# Side-chain swaps in a nanobody designed against a glutaredoxin-like protein

Target, a glutaredoxin-like protein: MSNHVTLYTTTWCPFCQRLTKALDRTNTPYTNIDVEQDLDAAAWVESVNDGNRVVPTVKYSDGTHATNPPASEVRRKLEELSS

Starting nanobody (VHH), numbered sequentially along the chain: QVQLVESGGGLVQAGGSLRLSCAVSGRISSSNDMGWFRQAPGKEREFVATISGIGGSTLYADSVKGRFTISRDTAKNMVFLQMNSLKIEDTALYYCAVFSLYRGSGGNLGIENIYWGQGTQVTVSS

This is the structural model for those sequences.
């Protein structure tokens, strides 16, 4: 089954940790990609952020993306994509 | 190019104190954020404390709240970490970092353009 939500993160980022902890608490499904371990992922993140490797960046299955969205926004978007 | 030089690490007994310093040179703005991160053997690098360039707001990891204090001297581009009541689990390589916030989609802020120092070792013994 397709994952509707992909998080582009780093292990040290406090914003990333806050987001993943909040999603985990509600059992919200997502794929996590560490941009320091994946050059293609880093390039995509840079391509949607004016050349900057901005974390966290979230990609949705409909091709849209968001910078550091609150977990409630991620959940709402996931519901839209799952219907 | 940006260079960060940490100092002040060493060996200390549990319950003791250390003060880390970081000097930042090169092309950097006083509005950049700065912080301290650490990596213990076999663990991932983790956030310890940050201080914003604008406003001086601070943020601490839960594990260090009440024991560690971050501060900065903006005119000298220096950041400090006062570590009190040290515990064995505080043993790690401590890194200074400078970074920027980026306002992206939806108006939210992400972290970009992080630069790392080489680290200074802190070892806490019983």
């Amino acid at each position: 089954m397709s994952n509707h939500v992909t998080l582009y993160t780093t292990t040290w980022c406090p914003f990333c940790q806050r987001l993943t902890k909040a999603l985990d608490r509600t059992n919200t499904p997502y794929t996590n990609i560490d941009v320091e371990q994946d050059l293609d992922a880093a390039a995509w993140v840079e391509s949607v952020n004016d050349g900057n490797r901005v974390v966290p960046t979230v990609k949705y299955s409909d091709g849209t993306h968001a910078t550091n969205p609150p977990a409630s926004e991620v959940r709402r978007k996931l519901e839209e994509l799952s219907s | 190019q940006v260079q960060l030089v940490e100092s002040g690490g060493g060996l200390v007994q549990a319950g003791g104190s250390l003060r880390l310093s970081c000097a930042v040179s090169g092309r950097i703005s006083s509005s950049n954020d700065m912080g301290w991160f650490r990596q213990a053997p076999g663990k991932e690098r983790e956030f310890v404390a940050t201080i914003s360039g604008i406003g001086g707001s601070t943020l601490y990891a839960d594990s260090v709240k009440g024991r560690f204090t971050i501060s900065r001297d903006t005119a000298k581009n220096m950041v400090f970490l006062q570590m009190n009541s040290l515990k064995i689990e505080d043993t790690a390589l401590y890194y200074c970092a400078v970074f920027s916030l980026y306002r992206g989609s939806g108006g939210n802020l992400g972290i970009e353009n992080i630069y790392w120092g080489q680290g200074t070792q802190v070892t806490v013994s019983s």

All structures and binding outcomes were computed predictions, and none was measured by experiment.

## 1. N108D

The binder with N108D in CDR3 was predicted to fall far short of the starting design, the initial reference. N108 had hydrogen-bonded to the backbone of target T67 and rested against target N68. The mutant could not be placed reliably, possibly because a negative charge was poorly tolerated so near the target backbone.

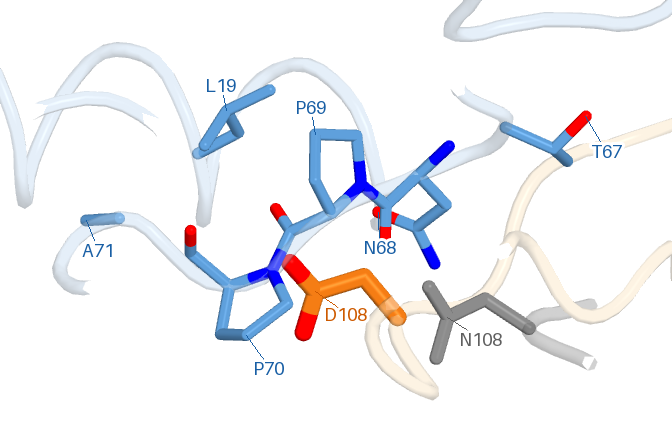
N108D overlaid on the reference pose near target T67, N68, P69 and P70, with the old side chain in gray, the new one in orange and target residues in blue. The close-ups each come from a single predicted structure, whose polar contacts are dashed; some don't hold up in repeat predictions, and the text doesn't count them.

## 2. L101W

The CDR3 swap L101W greatly worsened predicted binding. L101 had made a hydrophobic contact with target F15, a helix residue, but no dependable complex emerged with tryptophan. The indole may have been too bulky for the space beside that ring.

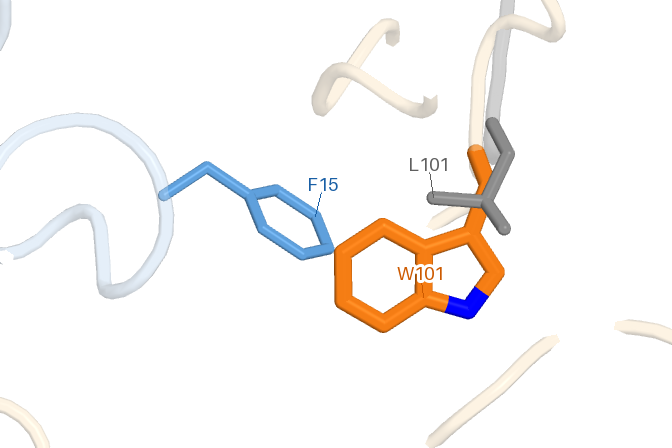
L101W beside target F15.

## 3. G110R

With G110R swapped into CDR3, the nanobody ended up a far weaker predicted binder. G110 had grazed target F15, V54, V55 and T67, and the mutant had no well-defined binding mode. A long, charged side chain probably could not fit these close, largely nonpolar surroundings.

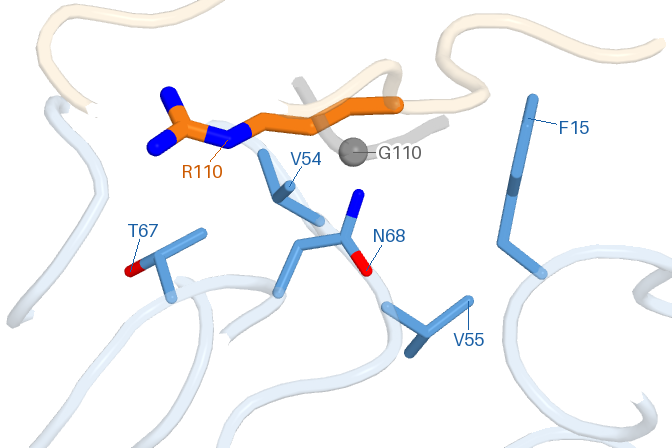
G110R with target F15, V54, V55, T67 and N68.

## 4. G104V

Against the target, the G104V mutant was predicted to perform far worse than the reference. G104 in CDR3 had only brushed target T67, yet valine left the pose uncertain. The loop may have depended on the small size or backbone freedom of glycine.

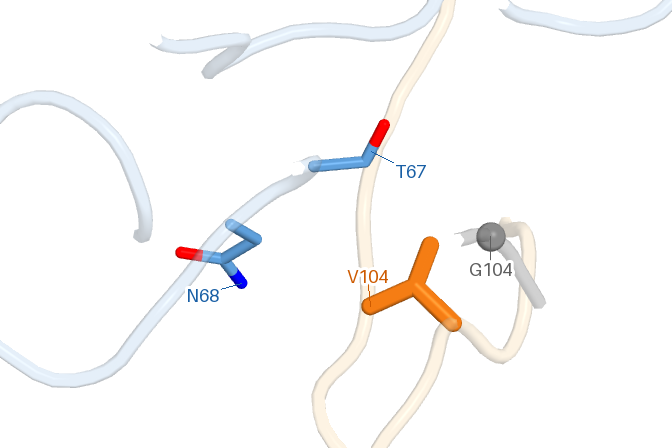
G104V near target T67 and N68.

## 5. G110A and E112Y

In the mutant carrying G110A and E112Y, both in CDR3, the modelled interaction was strengthened. A110 kept glycine's light contacts and also reached target P56. E112 had hydrogen-bonded to target N52, whereas Y112 lay against both N52 and V54 in that target loop.

Elsewhere, binder Y102 gained contact with target T67, and binder S105 formed a backbone-to-backbone hydrogen bond with T67 and met target P69. Binder N108 lost its bond to T67. Added nonpolar packing plausibly outweighed the lost bonds, although neither swap was isolated. This mutant became the reference.

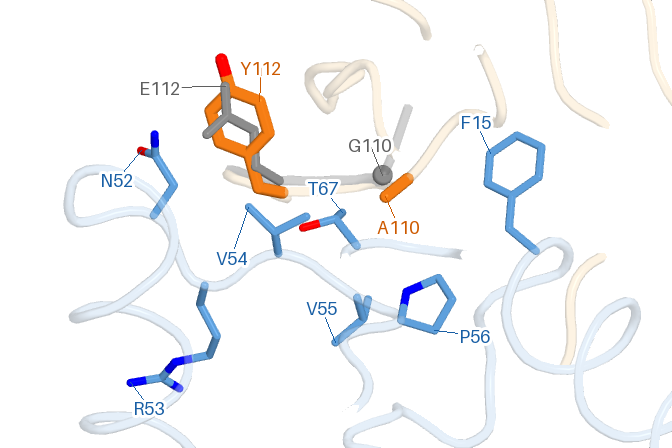
G110A and E112Y with target F15, N52, V54, V55, P56 and T67.

## 6. L109S and I111W

Predicted affinity dropped sharply with the CDR3 swaps L109S and I111W. S109 retained the backbone hydrogen bond to target N68 but lost leucine's contact with target F15. W111, like isoleucine, touched target W12, P14 and F15 and paired with the backbone of target V55. Binder F99 gained contact with W12, while binder L101 lost F15. Poorer burial of F15 or crowding by the indole could have been responsible, and neither swap was kept.

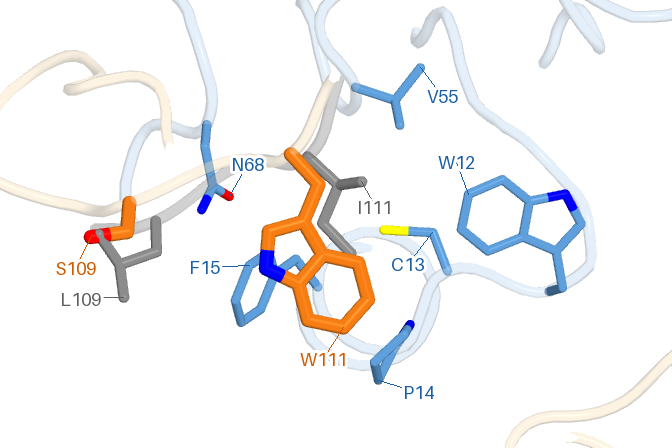
L109S and I111W with target W12, P14, F15, V55 and N68.

## 7. N108L and A110V

The binder with N108L and A110V underperformed the reference by a wide margin in the predictions. N108 had touched target N68 and hydrogen-bonded to its backbone, while A110 had skimmed target F15, V54, V55, P56 and T67. No reliable pose was obtained. A branched valine may have overfilled the space at 110, but loss of the amide at 108 could also have contributed.

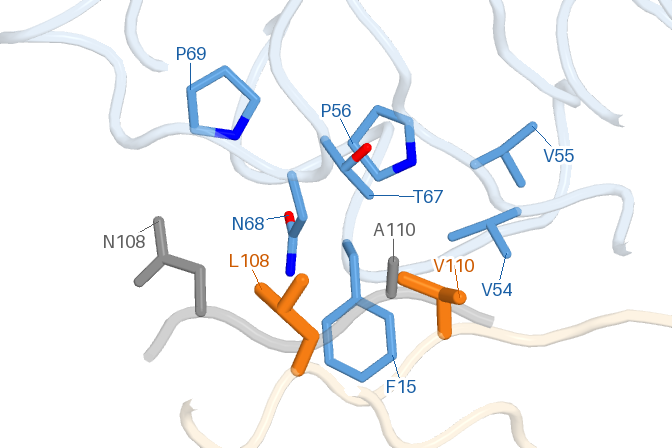
N108L and A110V with target F15, V54, V55, P56, T67 and N68.

## 8. N113L

The CDR3 swap N113L improved predicted binding. N113 had made no persistent contact, whereas leucine settled against target W12, a loop residue whose broad indole suits a hydrophobic partner. Binder L59 in CDR2 also gained contact with target F15, binder I111 reached target C13, and binder Y102 hydrogen-bonded to target N52. Y102 lost target T67, and binder I114 lost W12, suggesting that L113 had taken over its neighbor's role. The swap was carried forward.

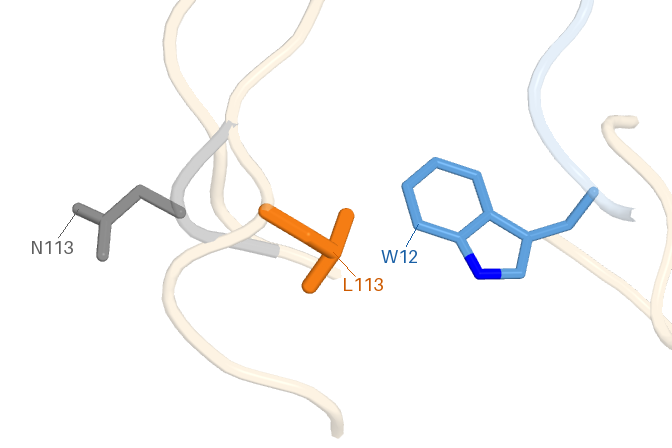
N113L beside target W12.

## 9. Y102V and N108Y

Swapping Y102V and N108Y into CDR3 gave a stronger predicted binder. Y102 had hydrogen-bonded to target N52 and leaned on target V54, while valine only grazed V54. At 108, asparagine's contacts with target N68 gave way to tyrosine packing against target P70. Aromatic rings pair well with proline, which may have offset the lost hydrogen bonds, but the two effects were not separated. Both swaps entered the reference.

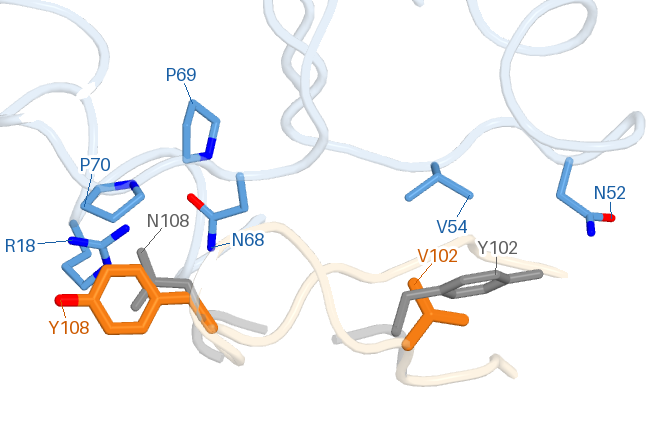
Y102V and N108Y with target N52, V54, N68, P69 and P70.

## 10. I111W

The mutant carrying I111W alone performed far worse than the reference in the computed comparison. I111 had nestled against target W12, C13 and F15, with its backbone hydrogen-bonded to that of target V55. Tryptophan gave no trustworthy pose. Together with mutant 6, this suggested a hydrophobic site that suited isoleucine but could not comfortably hold an indole.

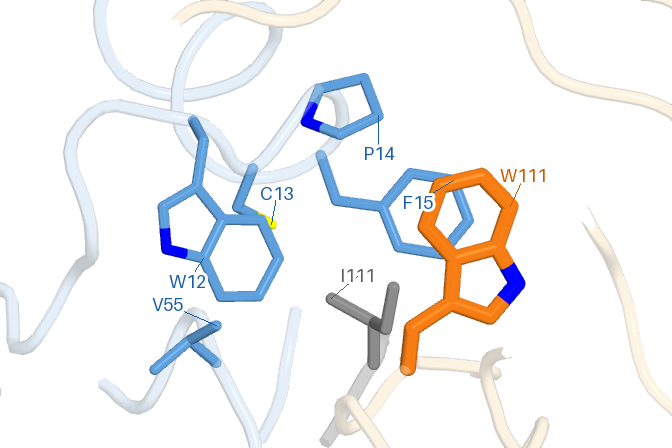
I111W with target W12, C13, P14, F15 and V55.

## 11. G106Y

In the G106Y mutant, the predicted interaction was preserved at about the reference level. G106 in CDR3 had lacked a stable contact, whereas tyrosine lay along target P69, P70 and E73 and hydrogen-bonded to E73. Binder V102 packed more closely with target V54, and binder S105 traded P69 for contact with target A66 and a further bond to the target T67 backbone. The richer contacts did not explain the unchanged outcome, and the swap was not kept.

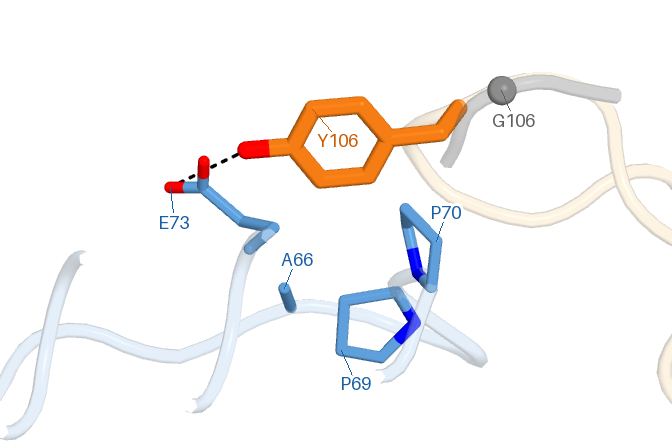
G106Y with target A66, P69, P70 and E73.

## 12. S105I and Y112W

Computed affinity fell steeply with the CDR3 swaps S105I and Y112W. I105 kept the backbone pairing with target T67, a strand residue, but touched target A66 instead of P69. W112 retained target N52 and V54 but lost target R53, which Y112 contacted in this reference. These modest changes did not account for so large a decline, and neither swap could be singled out.

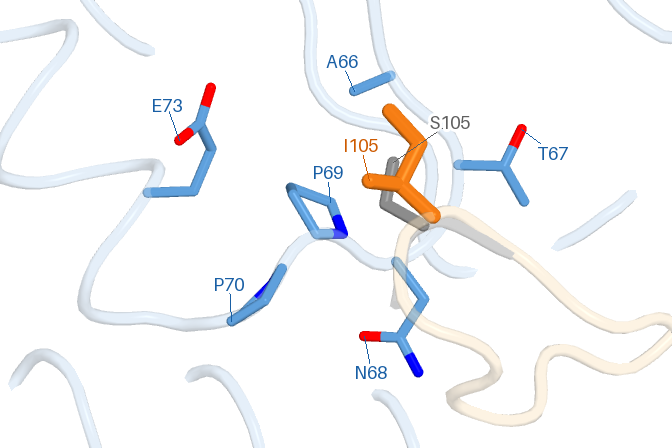
S105I with target A66, T67, N68 and P69.

## 13. G104K

The binder with G104K was predicted to trail the reference by far. Glycine had made only marginal contact with target T67, and the lysine mutant could not be positioned with confidence. Since branched, nonpolar valine and flexible, charged lysine had fared alike, the position probably called for glycine itself.

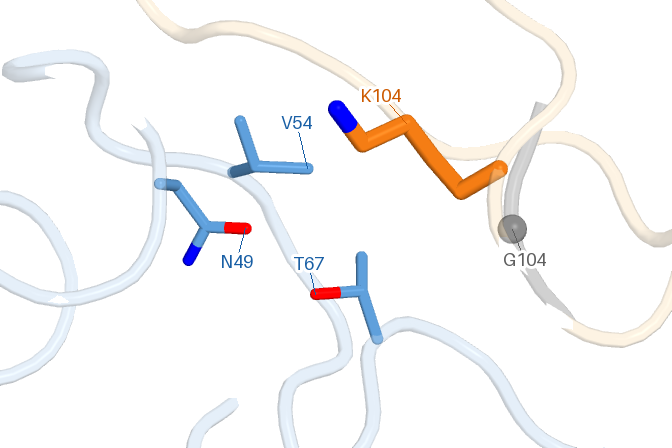
G104K with target N49, V54 and T67.

## 14. V102I and Y112L

Combining V102I and Y112L greatly worsened modelled binding. V102 had lightly touched target V54, and Y112 had spanned target N52, R53 and V54. The mutant yielded no credible complex. Leucine may have been a poor substitute for the flat ring, although an effect of the larger residue at 102 could not be excluded.

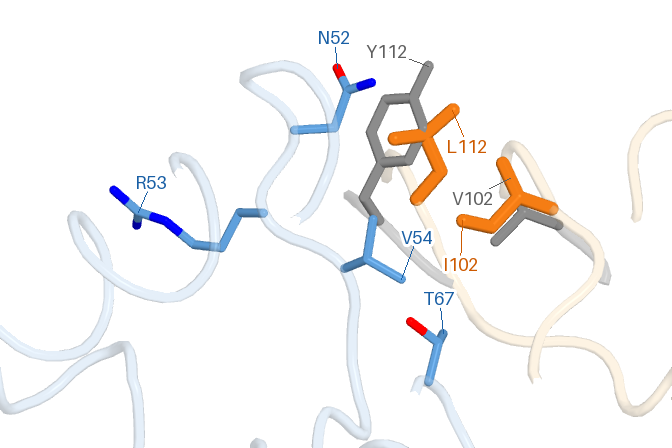
V102I and Y112L with target N52, R53, V54 and T67.

## 15. Y112S

With Y112S swapped in, the nanobody became a much weaker predicted binder. Serine scarcely reached target N52, R53 and V54, all of which tyrosine had covered. This single swap isolated position 112 and suggested that a hydroxyl was insufficient without the reach and surface of the ring.

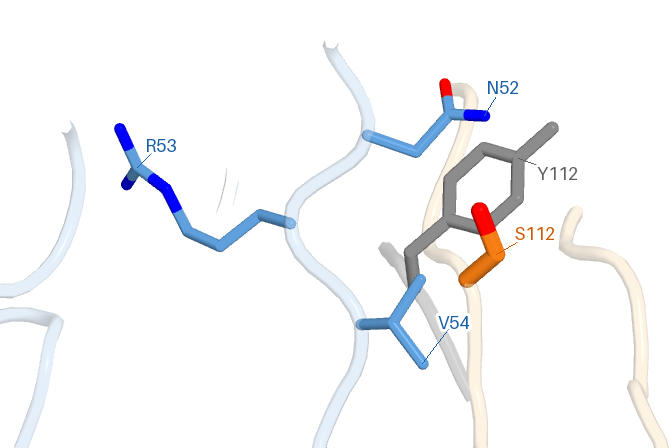
Y112S with target N52, R53 and V54.

## 16. L101A and Y112H

The mutant with L101A and Y112H was computed to perform far worse than the reference. L101 had contacted target F15, and Y112 had covered target N52 through V54. The mutant's placement was uncertain. Both swaps reduced the nonpolar surface available for packing, so either could have caused the loss.

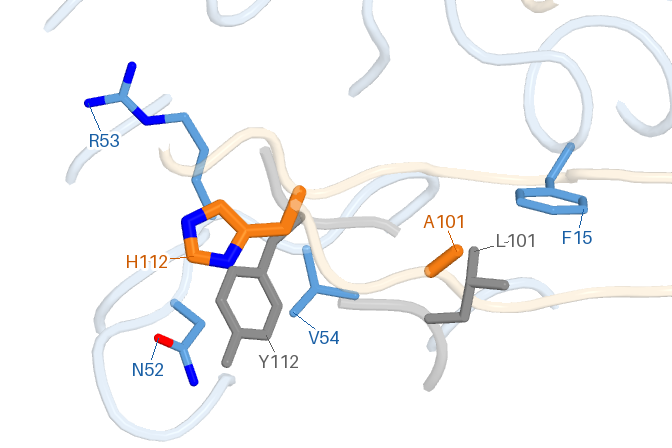
L101A and Y112H overlaid on the reference pose, with target F15, N52, R53 and V54.

## 17. F99L

Predicted affinity rose with the CDR3 swap F99L. Neither phenylalanine nor leucine made a persistent target contact, so the contacts did not explain the gain, although an indirect effect on loop shape was possible. The swap was retained.

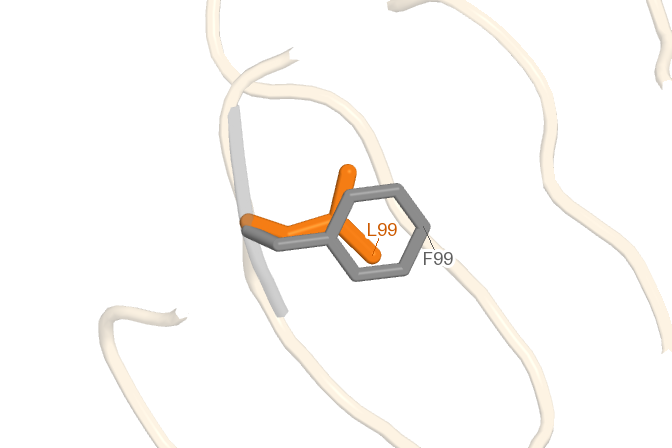
F99L, with no target residue near enough to be drawn.

## Final design and target preferences

Mutant 17 was the best design overall, carrying F99L, Y102V, N108Y, G110A, E112Y and N113L. It was predicted to bind far better than the starting design, through a confidently modelled interface.

Final sequence: QVQLVESGGGLVQAGGSLRLSCAVSGRISSSNDMGWFRQAPGKEREFVATISGIGGSTLYADSVKGRFTISRDTAKNMVFLQMNSLKIEDTALYYCAVLSLVRGSGGYLAIYLIYWGQGTQVTVSS

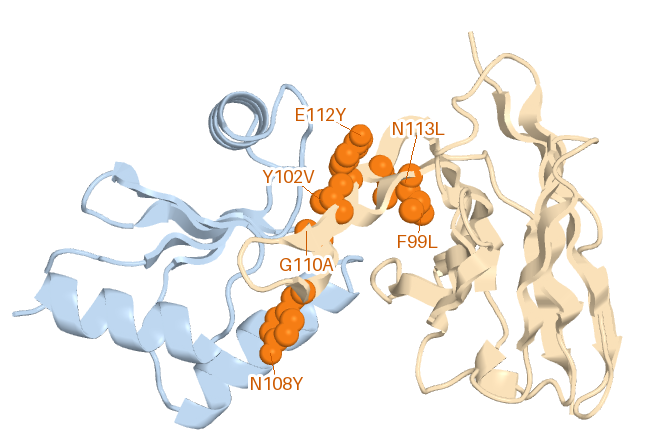
The final complex, with the target in pale blue, the binder in pale orange and side chains that differ from the start as orange spheres.

The predictions favored hydrophobic cover over target W12 through F15. Binder framework residues F37, R45 and W116 joined L113 around target W12, while binder F47 met target P14 and binder E44 hydrogen-bonded to nearby target T11. Binder L59, L101, L109 and I111 surrounded target F15 with medium-sized aliphatic side chains. The backbones of binder S105, L109 and I111 anchored CDR3 through hydrogen bonds to target T67, N68 and V55, respectively.

At binder position 112, the predictions favored tyrosine lying across target N52, R53 and V54. They also favored binder Y108 against target P70 when paired with V102, and leucine over phenylalanine at binder position 99. Small residues suited two other binder positions: glycine at 104, and glycine or alanine at 110.

The predictions disfavored tryptophan at binder positions 101 and 111, valine or lysine at 104, aspartate at 108, arginine at 110 and serine at 112. L101A, V102I, S105I, N108L, L109S, A110V and the other replacements of Y112 lost only in pairs, so the evidence against each was weaker. Extra contacts, such as those of binder Y106, did not by themselves improve predicted binding.